Minibinder design against 4-carboxymuconolactone decarboxylase

The target was 4-carboxymuconolactone decarboxylase from Pseudomonadota; the stretch used may be one domain of it. The binder was a 90-residue minibinder.

Target sequence: MTAWAWGFGWSDDAIDVTTRSLMNLAMIGALGQMHEWKIHCRAAMNANGVTKEQVRAAIHVVAIYCGVPRALECFRVAQEVMAEQAAN

Starting binder sequence: EKFKLSKKAKEKLEKLVKKLKKLIEEAKNSNDSSISVSEIVDMAFEILEEALKDLPEESQYEIFDEFFDAFFDNGINIVIVVEKLIELLR

Modelled complex:
Amino acid sequence: MTAWAWGFGWSDDAIDVTTRSLMNLAMIGALGQMHEWKIHCRAAMNANGVTKEQVRAAIHVVAIYCGVPRALECFRVAQEVMAEQAAN
Amino acid sequence: EKFKLSKKAKEKLEKLVKKLKKLIEEAKNSNDSSISVSEIVDMAFEILEEALKDLPEESQYEIFDEFFDAFFDNGINIVIVVEKLIELLR
């Protein structure tokens, strides 16, 4: 995901920043870009109001539409992010 | 059995599970649990991936759907998921 897409400054109220972060997690997860997925998961939870339950829901969408192996990659990375937060 | 694995696949998984249990025991006896936890998590994911990849896609989704939501939502770590999967495959 490019920096301009992340910092996208449109005044469109149809999709708030939390929802956009969740859409990004689903899309990046589908692409299998786990380095980017980790960065976005960390930012989603730390800055964009995404809850743990919402991360789970995004990974479940990946499992349904992209397959379980891809969703497990996301799950492993999500556990790493949550372990980082618990260590703090 | 709900999920069918070949005899050789079961033997491989049993060996990986024994190795995981040994790592967990070593972590309990160590002063540096943070490093041991990381190795345990990595091994647990390897076991889960190995168990699922040899199953039909429908079976993979059933295991994912049955266990992932409950374990993820309740903060249950991947080691518990692996232990439950092993019980199902016995």

Every structure described here was modelled, and every effect on binding comes from a calculated score of the interface, not from a laboratory measurement.

The first design carried two replacements in the binder: aspartate in place of Glu46, on helix 2, and isoleucine in place of Asp73, on helix 3. What the old residues touched is unknown, because the starting binder could not be placed reliably on the target. The pair was computed to be favorable and became the working design. In its model, Asp46 formed a salt bridge with the target's Arg76, while Ile73 lay against target Glu53 and Arg56. Losing a negative charge at 73 may have eased a clash of like charges with Glu53, though the two replacements were not separated.

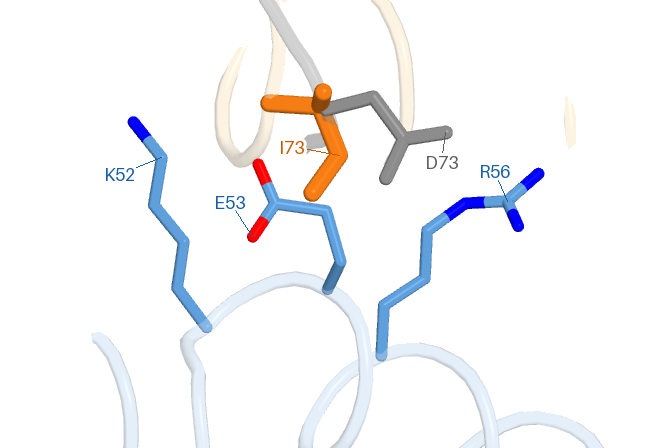
Isoleucine in place of binder Asp73, with the old side chain in gray, the new one in orange and target residues Lys52, Glu53 and Arg56 in blue. These views use one predicted model apiece and draw its polar contacts as dashes; a bond that most other predictions lack is treated as absent in the text.

The next design put lysine in place of Tyr61 and tryptophan in place of Phe67, both on binder helix 3. Tyr61 had rested on target Ala63, Ile64 and Val68; Phe67 had no lasting contact. Together the replacements were computed to be unfavorable, so the working design stood. The model no longer gave a trustworthy placement, so no new contacts can be read. A charged lysine probably suits that greasy patch poorly, but the tryptophan may have contributed.

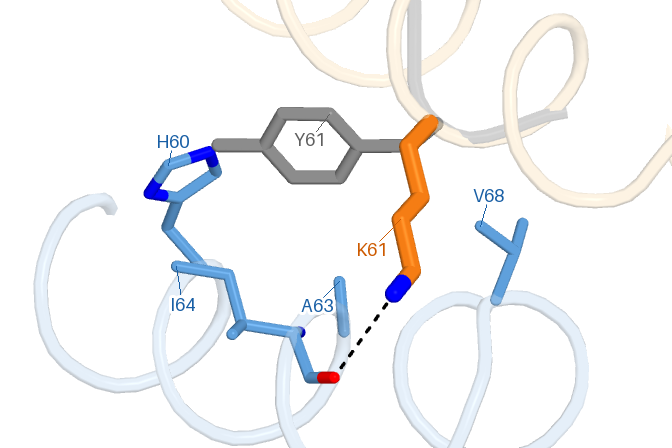
Lysine in place of binder Tyr61, near target residues His60, Ala63, Ile64 and Val68.

A single replacement followed: tryptophan in place of Phe68 on helix 3. The phenylalanine had sat against target Arg56, Ile59 and Phe75. This larger aromatic was computed to be unfavorable and was not kept. Its binding position was uncertain in the model; the likeliest reason is that the side chain was too big for the space.

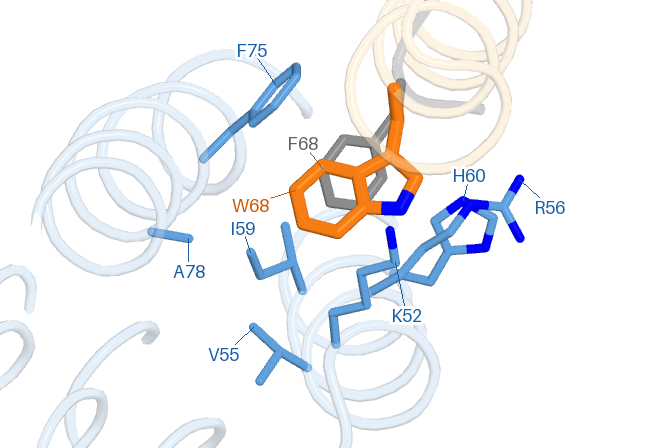
Tryptophan in place of binder Phe68, with target residues Lys52, Val55, Arg56, Ile59, His60, Phe75 and Ala78.

Asparagine in place of Leu48, on helix 2, was then combined with tyrosine in place of Phe64, on helix 3. Leu48 had touched target Leu72, and Phe64 had been buried among His60, Ala63, Val68, Ala71, Leu72 and Phe75 of the target. The combination was computed to be strongly unfavorable, leaving the working design unchanged. No reliable pose came back. Both replacements brought polar groups to mostly nonpolar surroundings, a plausible cause, but their shares cannot be told apart.

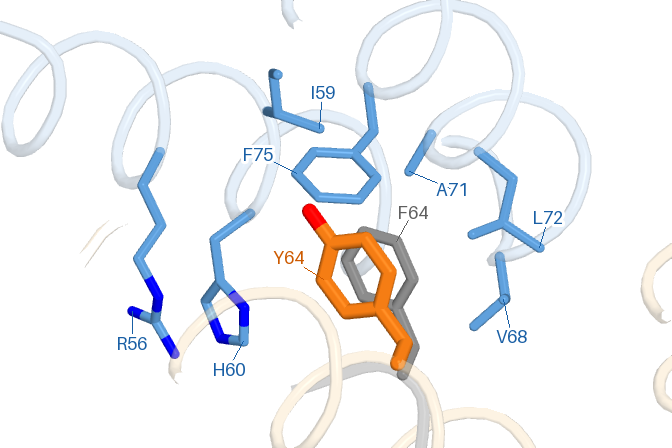
Tyrosine in place of binder Phe64, with target residues Arg56, Ile59, His60, Val68, Ala71, Leu72 and Phe75.

Another pair tested methionine in place of Tyr61 and leucine in place of Phe64. The starting contacts were those already given: Ala63, Ile64 and Val68 for the tyrosine, and the wider nonpolar group for the phenylalanine. The result was computed to be neutral, and the working design was retained. Met61 now met target His60, Ala63 and Val68, while Leu64 kept only Val68, Leu72 and Phe75. Both new side chains were still nonpolar, which may be why the loss of some contacts cost little overall.

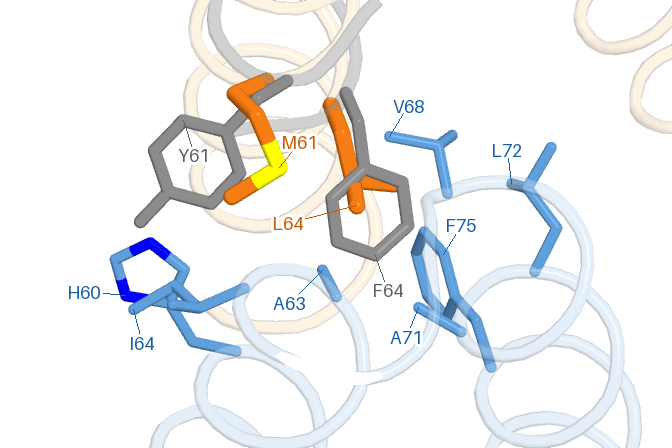
Leucine in place of binder Phe64 and methionine in place of Tyr61, with target residues His60, Ala63, Ile64, Val68, Ala71, Leu72 and Phe75.

Arginine in place of Phe64 was tried alone. Here the phenylalanine's place among target His60, Ala63, Val68, Ala71, Leu72 and Phe75 was given to a long, charged side chain. This was computed to be strongly unfavorable, and Phe64 stayed. The model could not place the variant dependably. A positive charge is probably costly to bury among so many nonpolar neighbors.

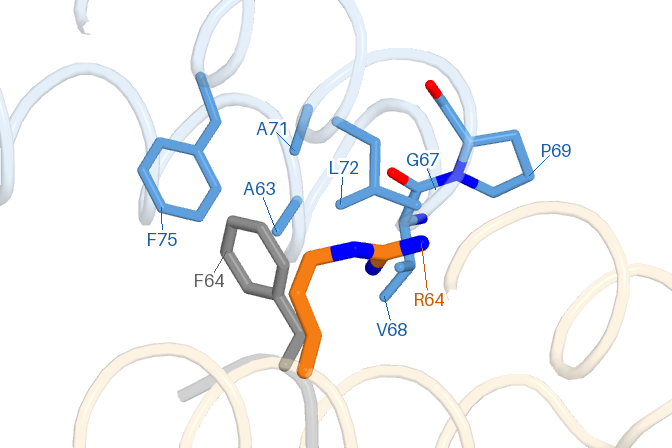
Arginine in place of binder Phe64, laid onto the earlier design's pose, with target residues Ala63, Gly67, Val68, Pro69, Ala71, Leu72 and Phe75.

The following design paired methionine in place of Phe45, on helix 2, with alanine in place of Ile73, on helix 3. Phe45 had covered target Phe75, Arg76 and Gln79; Ile73 had rested against Glu53 and Arg56. The two were computed to be unfavorable together, and neither was carried forward. With no settled pose, their new contacts are unknown. The swap gave up an aromatic ring at 45 and bulk at 73, and either loss could have mattered.

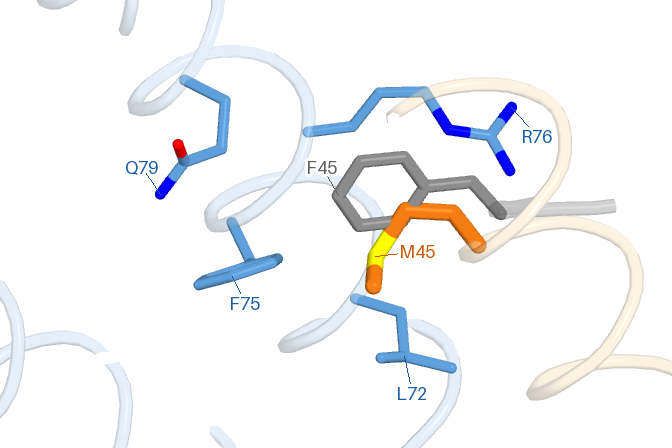
Methionine in place of binder Phe45, with target residues Leu72, Phe75, Arg76 and Gln79.

Phe45 was revisited with tyrosine in its place, alongside proline in place of Leu52, also on helix 2. Leu52 made only slight contact with target Val68 and Leu72, whereas Phe45 had the fuller contacts just described. The outcome was computed to be strongly unfavorable, so the working design held. Again the placement was unreliable. Proline tends to disrupt a helix, a likely contributor that leaves the effect of the tyrosine unresolved.

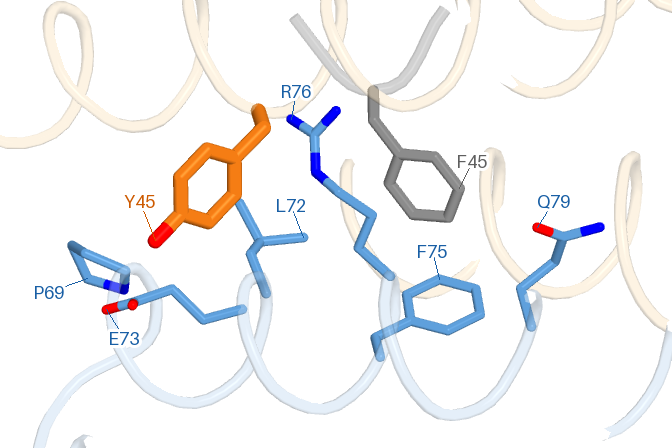
Tyrosine in place of binder Phe45, laid onto the earlier design's pose, with target residues Pro69, Leu72, Glu73, Phe75, Arg76 and Gln79.

Glutamine in place of Asp42, on helix 2, was next joined to tryptophan in place of Phe68. Asp42 had held a salt bridge with target Arg76, and Phe68 had met Arg56, Ile59 and Phe75. The pair was computed to be unfavorable and was set aside. No dependable contacts were modelled. Glutamine has no charge with which to answer the arginine, but tryptophan at 68 had already scored poorly alone, so the glutamine's own effect remains unknown.

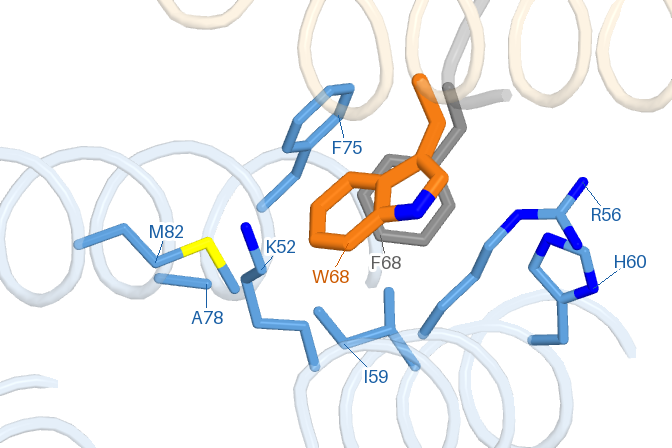
Tryptophan in place of binder Phe68, with target residues Lys52, Arg56, Ile59, His60, Phe75, Ala78 and Met82.

Asp42 was changed again, this time to tyrosine, together with methionine in place of Leu48. The old residues had supplied the salt bridge to target Arg76 and a contact with target Leu72. This design was computed to be strongly unfavorable; the working design was unaltered. Its pose was not reliable either. Removing the negative charge opposite Arg76 is a reasonable suspect, though the methionine cannot be cleared.

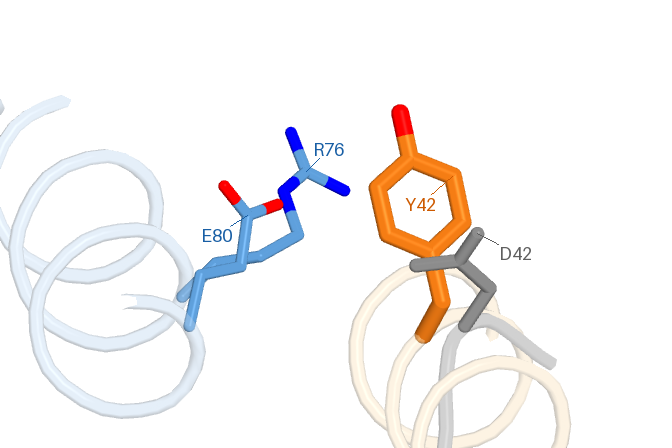
Tyrosine in place of binder Asp42, with target residues Arg76 and Glu80.

Glycine in place of Leu52 came alone. The leucine had only grazed target Val68 and Leu72. Even so, the replacement was computed to be strongly unfavorable and was dropped. The variant had no trustworthy placement. So small a contact hardly accounts for so large an effect; glycine's tendency to loosen helices may explain more of it.

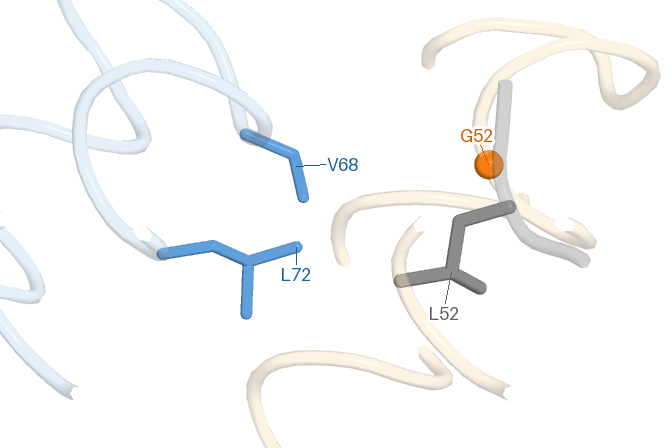
Glycine in place of binder Leu52, with target residues Val68 and Leu72.

At the neighboring contact site, tyrosine in place of Leu48 was tested by itself. Leu48 had rested on target Leu72. The replacement was computed to be unfavorable, and leucine was kept. Where the tyrosine would sit could not be modelled with confidence, but its greater size and its hydroxyl group may both suit this spot poorly.

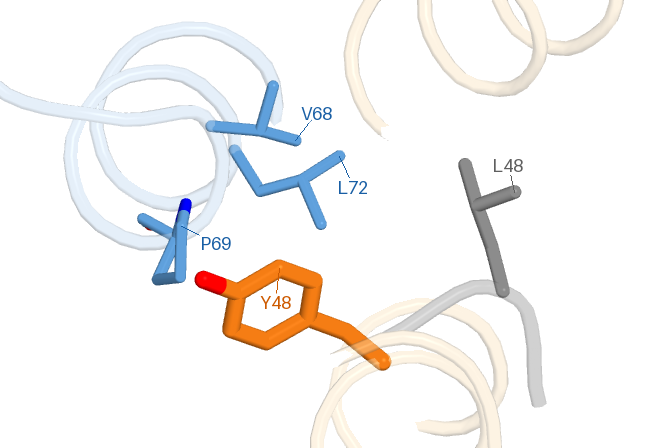
Tyrosine in place of binder Leu48, laid onto the earlier design's pose, with target residues Val68, Pro69 and Leu72.

Position 68 then received leucine in place of Phe68, which had touched target Arg56, Ile59 and Phe75. This was computed to be strongly favorable and became the working design. Leu68 kept all three contacts and added His60. Elsewhere, binder Phe45 gained target Leu72, Phe71 gained Met82 and Ile78 gained Phe75, while Phe64 lost His60. A smaller nonpolar side chain probably fits here better than a large ring.

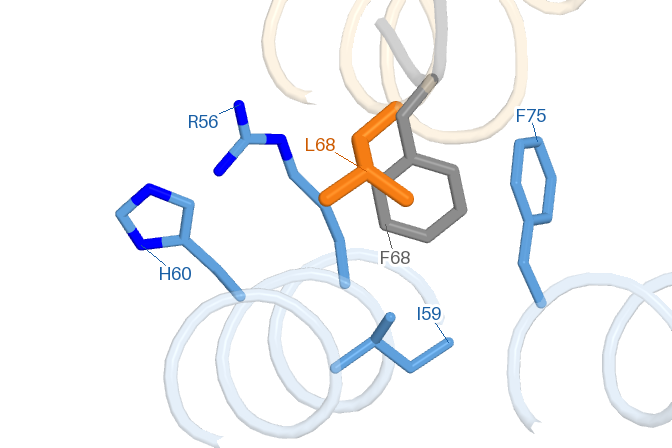
Leucine in place of binder Phe68, with target residues Arg56, Ile59, His60 and Phe75.

The next design went smaller still, with glycine in place of Leu68 and its contacts with target Arg56, Ile59, His60 and Phe75. It was computed to be strongly unfavorable, so Leu68 remained. Gly68 only brushed Arg56 and Phe75. Binder Phe67 picked up Phe75, but Ile78 lost it. The missing side chain probably left the site underfilled.

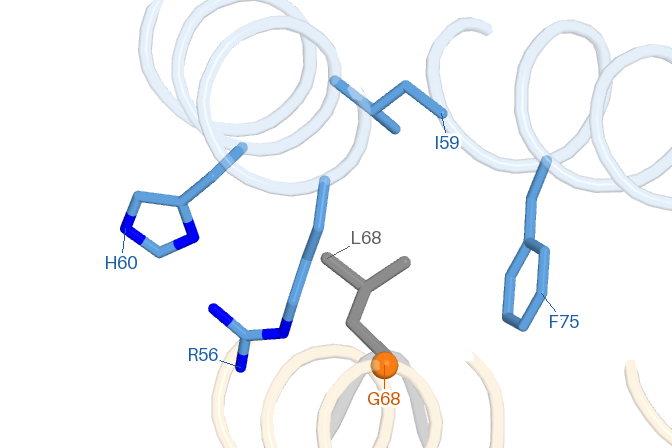
Glycine in place of binder Leu68, with target residues Arg56, Ile59, His60 and Phe75.

Serine in place of Glu1, in the loop at the binder's start, was combined with tryptophan in place of Phe67. Glu1 had no steady contact, and Phe67 only skimmed target Phe75. Together they were computed to be favorable and were carried forward. Ser1 still had no steady contact, Trp67 still only skimmed Phe75, and Leu48 lost its contact with Leu72. These contacts do not explain the gain.

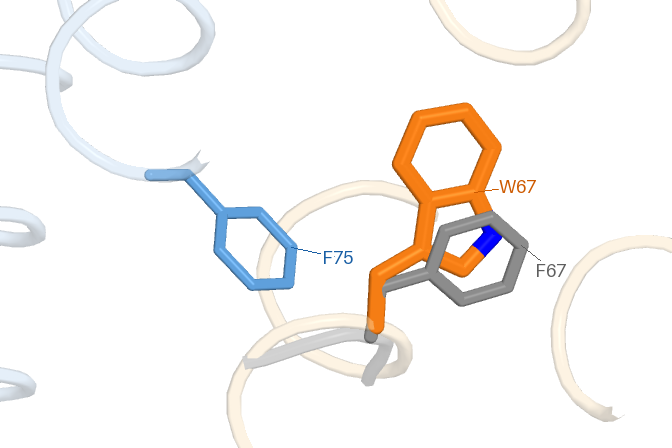
Tryptophan in place of binder Phe67, with target residue Phe75.

Tyrosine in place of Phe45 was now paired with leucine in place of Glu49, both on helix 2. Phe45 covered target Leu72, Phe75, Arg76 and Gln79; Glu49 touched Leu72 and formed a salt bridge with Arg76. The pair was computed to be strongly unfavorable and was rejected. The model lost its confident placement. Leucine cannot replace the glutamate's charge, a probable part of the cost, but the tyrosine may have added to it.

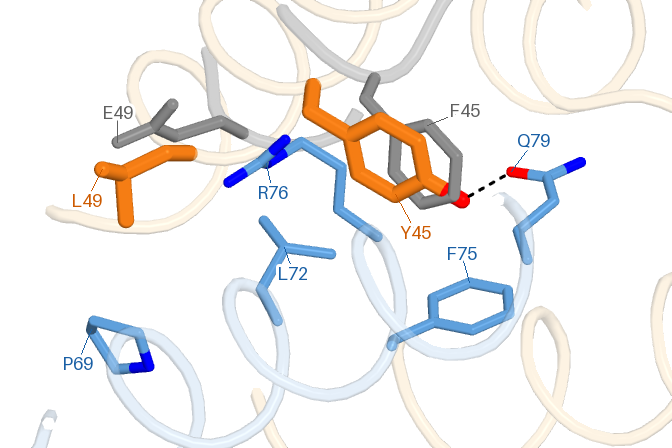
Tyrosine in place of binder Phe45 and leucine in place of Glu49, with target residues Pro69, Leu72, Phe75, Arg76 and Gln79.

Histidine in place of Glu49 was then joined to valine in place of Phe64. Glu49 still had its contacts with Leu72 and Arg76, and Phe64 now met target Ile59, Ala63, Val68, Ala71, Leu72 and Phe75. The outcome was computed to be strongly unfavorable, and the working design stayed. His49 kept Leu72 but lost the salt bridge; Val64 reached only Val68. Some contacts shifted elsewhere, including the loss of Asp42's backbone hydrogen bond to Arg76. Lost charge and lost bulk are both likely causes.

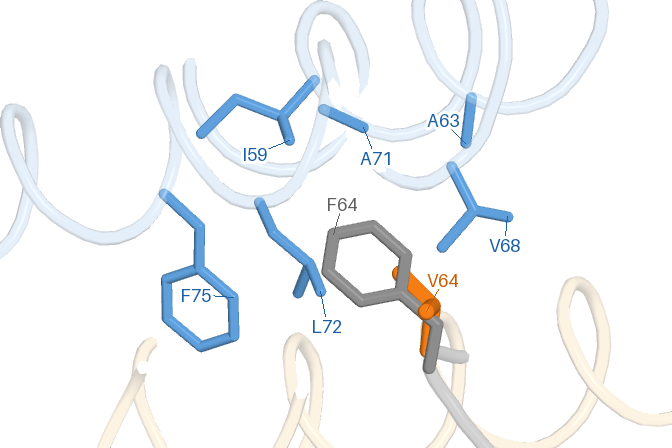
Valine in place of binder Phe64, with target residues Ile59, Ala63, Val68, Ala71, Leu72 and Phe75.

Last came glutamate in place of Asp65 on helix 3, where the aspartate had formed a salt bridge with target Arg56. The replacement was computed to be favorable and entered the working design. Glu65 only lightly touched target His60, and Tyr61 lost its hydrogen bond to the backbone of Ala63. The visible contacts became fewer, so they do not account for the improvement.

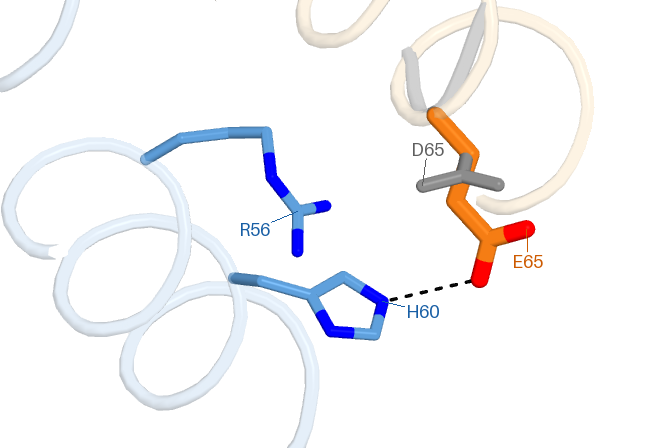
Glutamate in place of binder Asp65, with target residues Arg56 and His60.

That final working design was the best overall, computed to be strongly favorable relative to the start. It combined Ser1, Asp46, Glu65, Trp67, Leu68 and Ile73, and its interface was modelled with confidence.

Final binder sequence: SKFKLSKKAKEKLEKLVKKLKKLIEEAKNSNDSSISVSEIVDMAFDILEEALKDLPEESQYEIFEEWLDAFFINGINIVIVVEKLIELLR

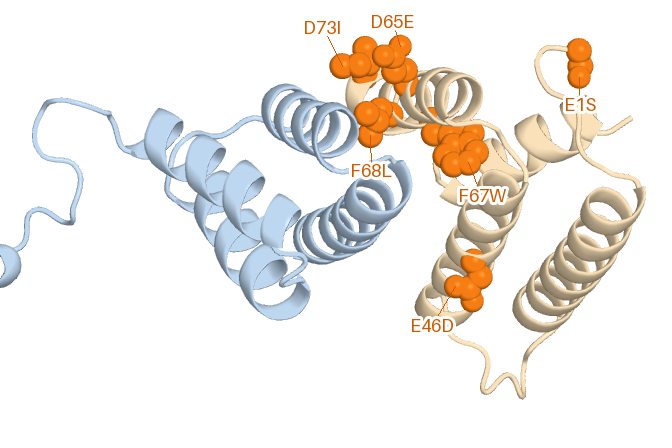
The whole final complex, with the target in pale blue, the binder in pale orange and side chains that differ from the start shown as orange spheres.

The predictions favor a binder that presents two helices with different jobs. On helix 2, acidic residues at 42, 46 and 49 face target Arg76, and Phe45 covers the nearby Leu72, Phe75 and Gln79. Keeping the negative charges is the cautious choice, although changes at 42 and 49 were always tested with others. The same doubt applies to Phe45. Leu52 is best left as a helix-friendly leucine, since glycine alone was costly. Tyrosine at 48 is best avoided, but Leu48's own contact proved dispensable.

On helix 3, position 64 wants a large nonpolar side chain, ideally phenylalanine; arginine is the clearest thing to avoid. Position 68 wants leucine, between the oversized tryptophan and the empty glycine. Position 61 should stay free of positive charge, with tyrosine or methionine the safer options. Phe72 spreads over a broad patch from Lys52 to Met82, Phe71 adds contacts with Phe75, Gln79 and Met82, and Asp69 pairs with Arg56; none of these three was tested by replacement. Ile73 fits beside Glu53 and Arg56, but its own contribution was never isolated. Trp67 and Glu65 belong to the best design without a clear contact-based reason, so they are weaker guides for new binders.